# A Minibinder at the Surface of GldH

The target was the gliding motility lipoprotein GldH from a Bacteroidales bacterium: MKKVLFGFILFSITLFFTSCNPDVVFDKNKKVSEKGWNMNERIEFEVDIKDTMRLYDFAINLRNTTDYPNSNIFFFIKTIYPDGSITKCDTVECYLAYLDGTWTGKGSGRIKDNRFWFTQKVIFPMKGVYRFEVQQATRDTNLVGISDVGLHIEYHNQNRK

The starting design was an 85-residue minibinder: MKEERLKEIKEYLREYTGGDEEKFNKYLETVLKVIDKYGEDDLTFVIVVPKGAQVLPGENNENYEMIEEEDEDGQEFVFFRKRKR

Predicted complex (target, then binder):
Amino acid sequence: MKKVLFGFILFSITLFFTSCNPDVVFDKNKKVSEKGWNMNERIEFEVDIKDTMRLYDFAINLRNTTDYPNSNIFFFIKTIYPDGSITKCDTVECYLAYLDGTWTGKGSGRIKDNRFWFTQKVIFPMKGVYRFEVQQATRDTNLVGISDVGLHIEYHNQNRK
Amino acid sequence: MKEERLKEIKEYLREYTGGDEEKFNKYLETVLKVIDKYGEDDLTFVIVVPKGAQVLPGENNENYEMIEEEDEDGQEFVFFRKRKR
Repeated sequence: MKKVLFGFILFSITLFFTSCNPDVVFDKNKKVSEKGWNMNERIEFEVDIKDTMRLYDFAINLRNTTDYPNSNIFFFIKTIYPDGSITKCDTVECYLAYLDGTWTGKGSGRIKDNRFWFTQKVIFPMKGVYRFEVQQATRDTNLVGISDVGLHIEYHNQNRK
Repeated sequence: MKEERLKEIKEYLREYTGGDEEKFNKYLETVLKVIDKYGEDDLTFVIVVPKGAQVLPGENNENYEMIEEEDEDGQEFVFFRKRKR
């Protein structure tokens, strides 16, 4: 009985590793309070960059609920370099609904799942740990209708075009 | 030019050019000209930028400004220059 259970666990772990997308460098999501995403709340991601010869593509992962009040959302993205110096990014705008009011995100229920590619073919100027701070920029004190915010980074793959 | 910094630049350019000696020498010549133009003490990083690529945005970085340079063949280089504050 113990030997059979151990074999099942080991087999399951192996299957997970073989299904990974090798181009994914970073993909993490963080929950937002149901009380709202406060205008001063910064959601931080730490990304360790080891290869400055590669090109990278960046996306925001976003899960909104059907309670989200607007057709779009704005982000401020601040970048902190490995040496601690700060770069302030411009506002990123993403559309959560079409003109007819239908959601752009995928899902059959209250949660709509989005991936917004906002820059591509990016070179990191130095190796090390970068911090990305994502802040909502919609002018709402507490923005309701966002359940999760994530950062997604891939190697730029010329075959994907 | 400080010997240590020049060594780091050469190592970067050799890795980037992948053993192409003609390209290495051409890029090195361009980098040395830019260092001479702006002064070696103020420049910190050099990045060779492939066509259609961009360096992680640093134009609003509090410590650095980006200097864009292009060689006669259209190869783009980006240098980070320490801000004077």

The site comprised target strand and loop residues around Met53 and Leu55, from Thr79 to Lys88, and from Thr119 to Tyr130. The binder met it with its first helix, several strands and a long loop. All structures and binding outcomes were computed, not measured. Each mutant was compared with the template, the best design up to that point.

## Gln54 and the first helix

The predicted effect of Q54K on target engagement was negligible, and the template stood. Binder Gln54 had hydrogen-bonded to target Thr119 and the backbone of Gln120, packed against Val122, and paired its own backbone with Lys121 and Ile123. Lysine, also long and polar, preserved everything but the Gln120 bond, which therefore seemed dispensable.

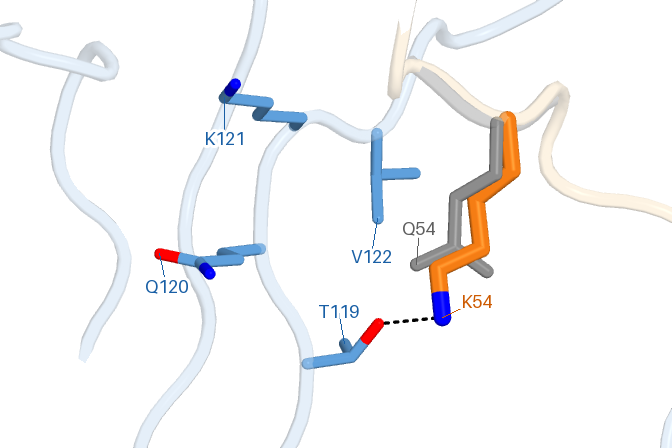
Q54K beside target Thr119, Gln120, Lys121 and Val122, with the old side chain gray, the new one orange and target residues blue. The close-ups each come from a single predicted structure, whose polar contacts are dashed; the text follows the consensus of the predictions, so the two can differ.

Set against the template, the E15S/Y16L mutant was predicted to bind less well. Both helix positions had rested on target Met53. Leu16 still did, but the short Ser15 hardly reached it, and a new contact between binder Val55 and target Ile123 did not compensate. Smaller side chains may have covered the methionine less effectively, though neither edit was tested alone.

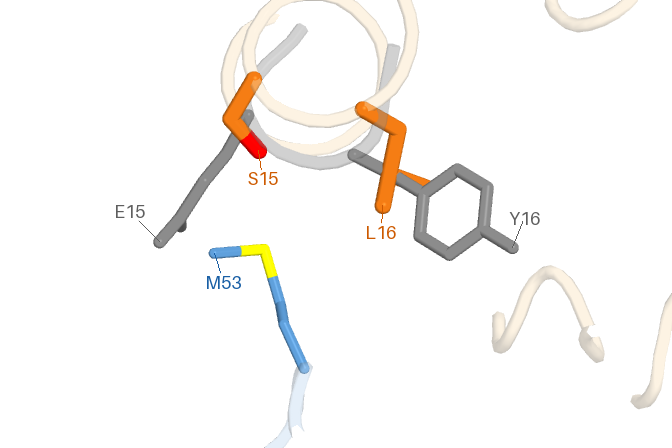
E15S and Y16L near target Met53.

## The long loop and its flanking strands

Modelled binding after F45P and E62P deteriorated sharply. Binder Phe45 had packed against target Met126, whereas Pro45 only grazed Pro125. Binder Glu62 had shared a backbone hydrogen bond with target Ile86, whereas Pro62 merely brushed Ser85. Binder Leu56 also lost target Pro125, and binder Tyr64 its bond to Asp83. Proline lacks an amide hydrogen and restricts the backbone, so either edit could have distorted the binding surface.

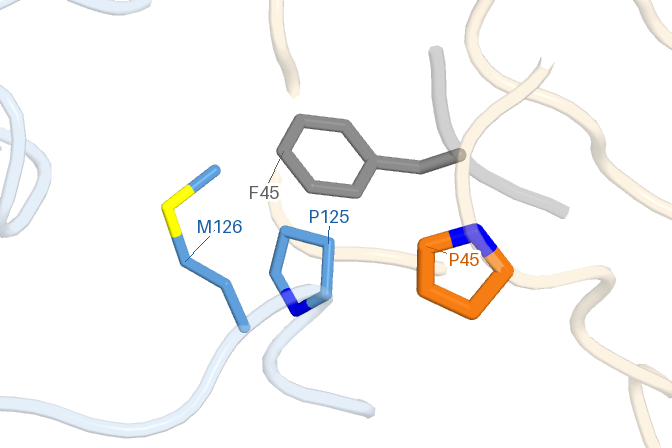
F45P near target Pro125 and Met126.

The computed outcome of V55F with N63L was a large loss. Binder Val55 had lain against target Pro125, and binder Asn63 against Ser85, but the mutant could not be placed reliably on the target. Crowding by phenylalanine and removal of a polar side chain were both possible causes.

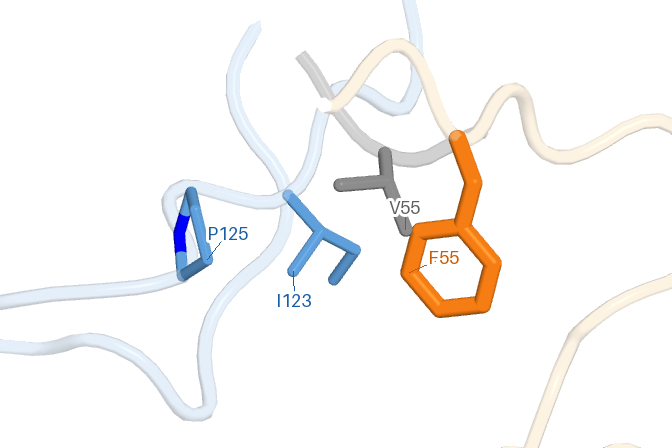
V55F near target Ile123 and Pro125.

Y64N had a strongly adverse effect on predicted engagement. Binder Tyr64, in strand 2, had hydrogen-bonded to target Asp83; the shorter asparagine bonded to the backbone of Ser85 instead. The neighboring loop lost the hydrogen bonds from Asn61 to target Ser85 and from Glu62 to target Ile86, although new packing appeared elsewhere. The large ring may have helped to position this part of the binder.

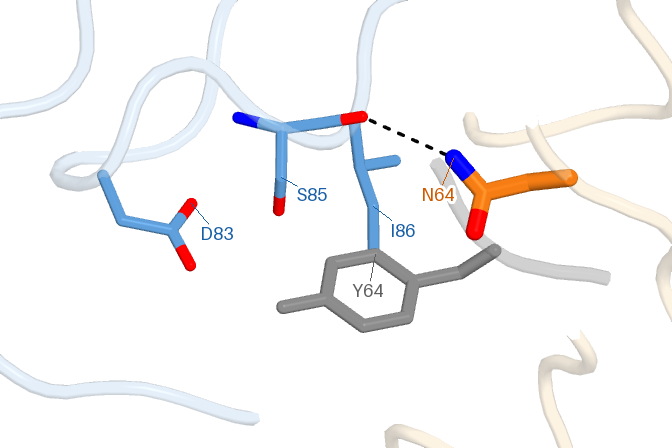
Y64N near target Asp83, Ser85 and Ile86.

The Q54L/E62D mutant proved inferior to the template in predicted binding. Binder Leu54 retained the backbone pairing but lost the bonds to target Thr119 and Gln120 and the packing on Val122. Binder Asp62 kept its hold on target Ile86, adding another hydrogen bond to that backbone and a contact with Ser85. Elsewhere, binder Val55 left target Pro125, and binder Phe80 left Tyr81. Leucine's inability to form side-chain hydrogen bonds was a plausible cause, but the edits were not separated.

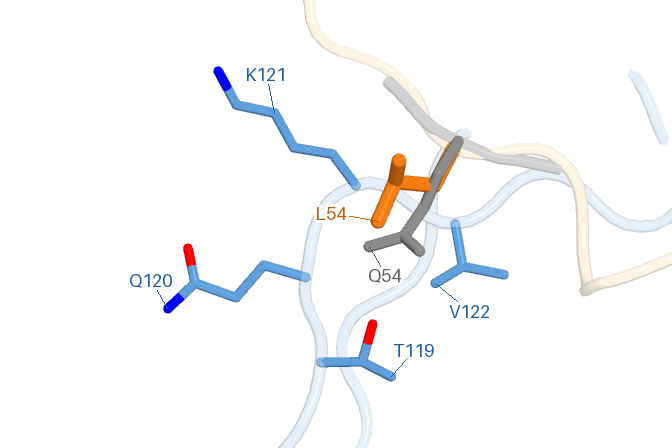
Q54L beside target Thr119, Gln120, Lys121 and Val122.

After I47G, binding was predicted to weaken. Binder Ile47, in strand 1, had packed against target Ile123 and Pro125, while glycine made no lasting contact. Binder Val46 took up Pro125, and binder Phe45 lost Met126. Removing the side chain entirely probably left this nonpolar patch less well covered and may have loosened the strand.

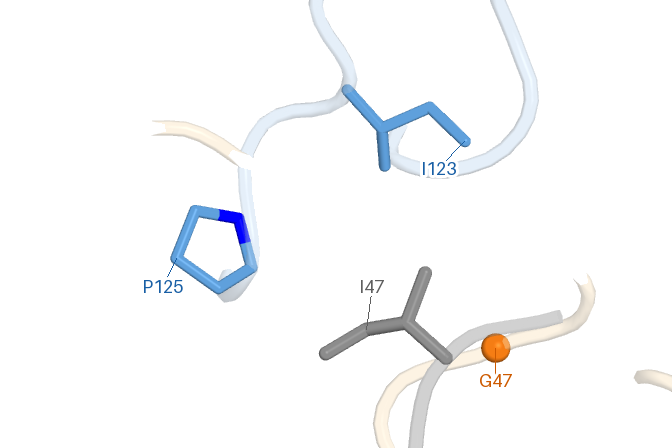
I47G near target Ile123 and Pro125.

For A53E with N60D, the predicted outcome was a severe loss. Binder Ala53 had fitted against target Leu55 and Lys121, and binder Asn60 against Lys88. Although both edits introduced negative charge near a lysine, no dependable bound arrangement emerged. Glutamate may have been too large for the alanine's place, but the aspartate could also have contributed.

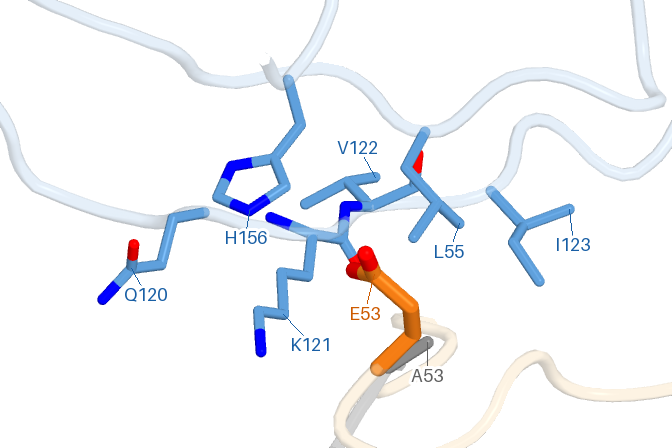
A53E laid onto the template's pose, near target Leu55, Gln120, Lys121, Val122, Ile123 and His156.

The effect of I47A on modelled engagement was favorable, and this mutant became the template. Binder Ala47 kept the isoleucine's contact with target Ile123 and gave up Pro125. Binder Val46 now packed on Pro125 and binder Val49 on Ile123, outweighing, it seemed, the loss of the Phe45 contact with target Met126 and the Gln54 bond to target Gln120. Taken with the glycine result, this suggested that a methyl group let the strand settle against the target while preserving a nonpolar contact.

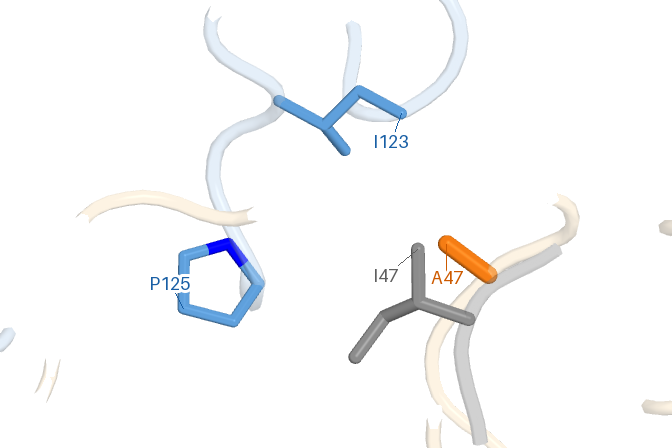
I47A near target Ile123 and Pro125.

The Y64F mutant was indistinguishable from the new template in predicted binding and was not retained. Without the hydroxyl, binder residue 64 lost its hydrogen bond and packing with target Asp83 and lay against Tyr81 instead, while binder Phe80 lost Tyr81 and binder Asn61 lost Thr87. Since asparagine had fared so poorly here, the ring appeared to matter more than the hydrogen bond.

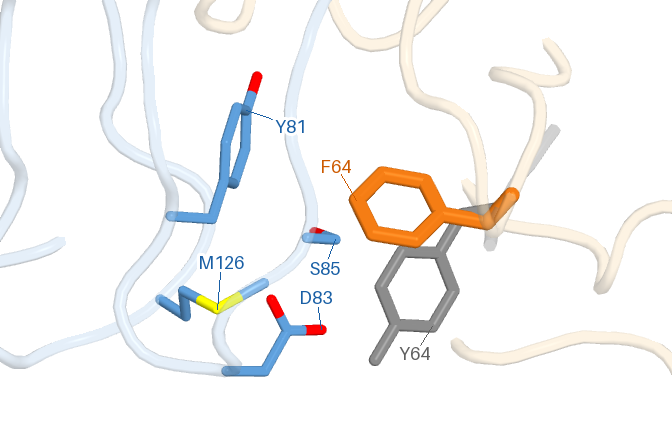
Y64F among target Tyr81, Asp83, Ser85 and Met126.

## The middle of the loop and its surroundings

Computed binding improved after P57F, which was carried forward. Binder residue 57 made only glancing contact with target Tyr81 and Thr87 both before and after, so its own contacts did not explain the gain. Around it, binder Gln54 recovered its bond to target Gln120, Leu56 exchanged target Pro125 for Phe132, and Asn63 bonded to the backbone of target Ile86. Release of the proline's constraint may have allowed the loop to adjust.

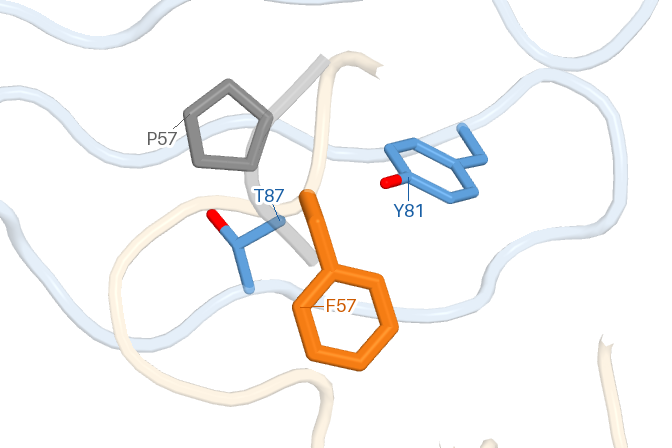
P57F near target Tyr81 and Thr87.

The predicted outcome of Y12F with G58S was an improvement, and both edits entered the template. Binder Phe12 packed on target Met53 as the tyrosine had. Binder Gly58 had made no persistent contact, but Ser58 packed against target Thr87 and hydrogen-bonded to its backbone. Binder Asn61 gained a bond to target Ile86, Asn63 a bond to target Asp83, and Tyr64 a contact with target Tyr81; the Gln120 bond, the Phe132 contact and binder Glu62's backbone bond to Ile86 were lost. Serine offered the more visible explanation, a small polar anchor, but its share was not isolated.

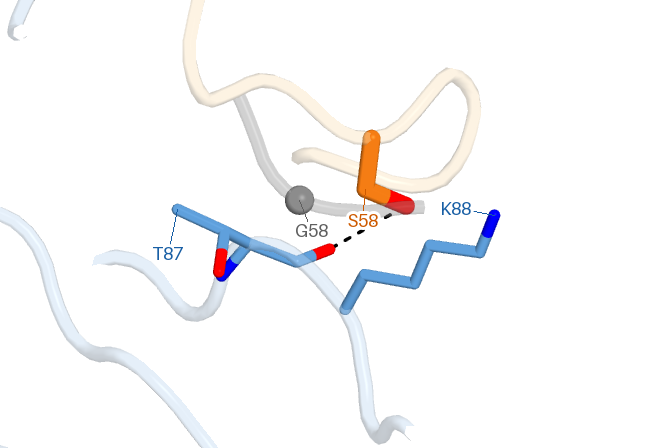
G58S near target Thr87 and Lys88, with the old binder laid onto the new pose.

Q54H left predicted engagement comparable, and glutamine stayed. Binder His54 kept the backbone pairing with target Lys121 and Ile123, gave up packing on Val122 and formed a hydrogen bond to Thr119, which Gln54 no longer made in this template. As with lysine, one polar side chain seemed able to replace another while the backbone pairing held.

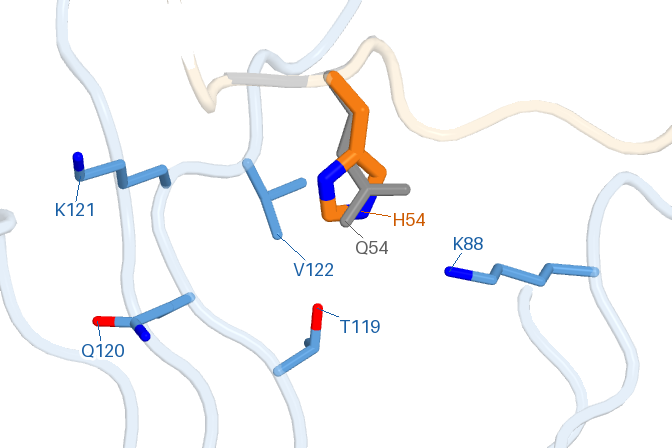
Q54H near target Lys88, Thr119, Gln120, Lys121 and Val122.

Compared with the template, the L56Y mutant was predicted to be the weaker binder. Binder Leu56 had sat among target Thr79, Val122, Phe124 and Tyr130, with backbone bonds to Tyr81 and Ile123. Tyrosine kept those bonds, hydrogen-bonded to Thr79 and reached target Phe58, Tyr81, Lys88 and Phe132, but left Tyr130. Meanwhile binder Pro50 lost target Leu55, and binder Tyr64 lost target Tyr81 and Met126. The larger ring may have made its extra contacts at the expense of the surrounding fit.

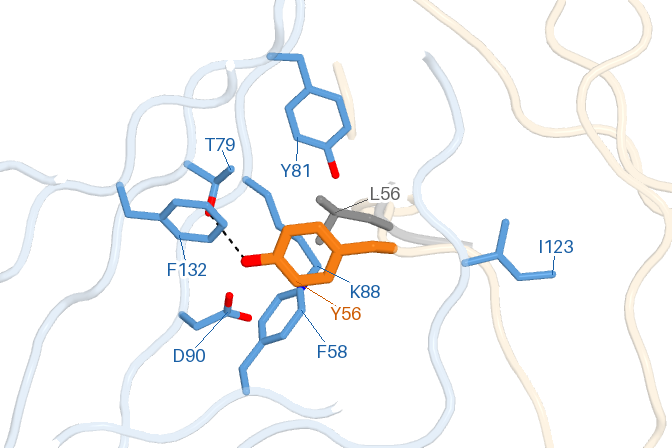
L56Y among target Phe58, Thr79, Tyr81, Lys88, Asp90, Ile123 and Phe132.

Predicted binding fell steeply after A53Y. Binder Tyr53 touched target Leu55 and Lys121, just as alanine had, but binder Pro50 lost Leu55 and binder Ser58 lost its bond to target Thr87. The bulky ring probably displaced the loop, a reading consistent with the earlier mutant carrying glutamate here.

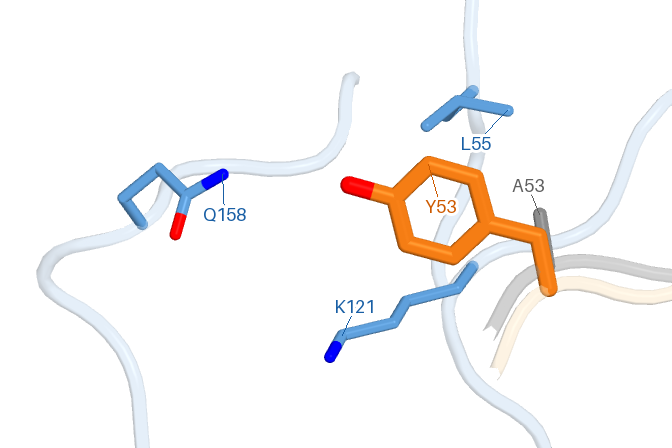
A53Y near target Leu55, Lys121 and Gln158.

The modelled outcome of V55M with Y64H was a large loss. Binder Val55 had packed on target Pro125, while binder Tyr64 had packed on Tyr81 and Met126 and bonded to Asp83. The mutant yielded no trustworthy complex. Enlarging residue 55 and shrinking the ring at 64 each echoed an earlier loss, and either could have been responsible.

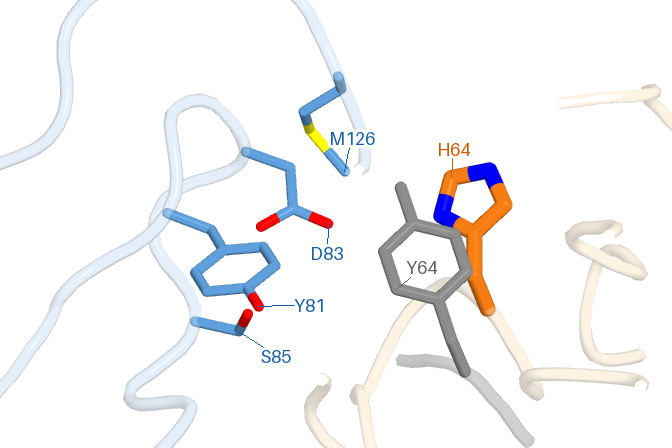
Y64H among target Tyr81, Asp83, Ser85 and Met126.

## The assembled interface

The best design carried Y12F, I47A, P57F and G58S: MKEERLKEIKEFLREYTGGDEEKFNKYLETVLKVIDKYGEDDLTFVAVVPKGAQVLFSENNENYEMIEEEDEDGQEFVFFRKRKR

It was predicted to bind far better than the starting design, with a confidently modelled interface.

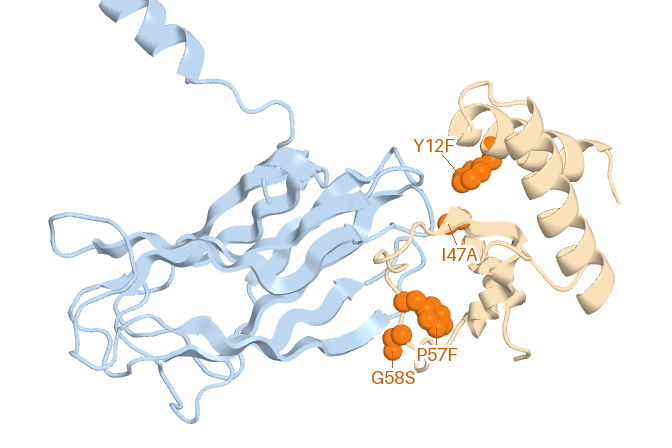
The final complex, with the target pale blue, the binder pale orange and side chains that differ from the start as orange spheres.

The predictions favored a binder whose loop backbone, at residues 54 and 56, hydrogen-bonded to target Lys121, Ile123 and Tyr81. Around that pairing they favored modest side chains: alanine at 53, leucine at 56 in the largely nonpolar pocket, and alanine at 47, flanked by Val46 and Val49, over target Ile123 and Pro125. Position 54 accepted glutamine, lysine or histidine. Along target Asp83 to Thr87, the preferred design offered small polar partners in Ser58, Asn61 and Asn63, with phenylalanine preferred to proline at 57. Position 64 called for a tyrosine or phenylalanine ring, and Phe12 and Glu15 covered target Met53.

The predictions argued against tyrosine at 53 or 56, glycine at 47 and asparagine at 64. On the weaker evidence of paired edits, they also discouraged larger residues at 55, proline at 45 or 62, leucine at 54 or 63, added negative charge at 53 or 60, and smaller side chains at 15 and 16.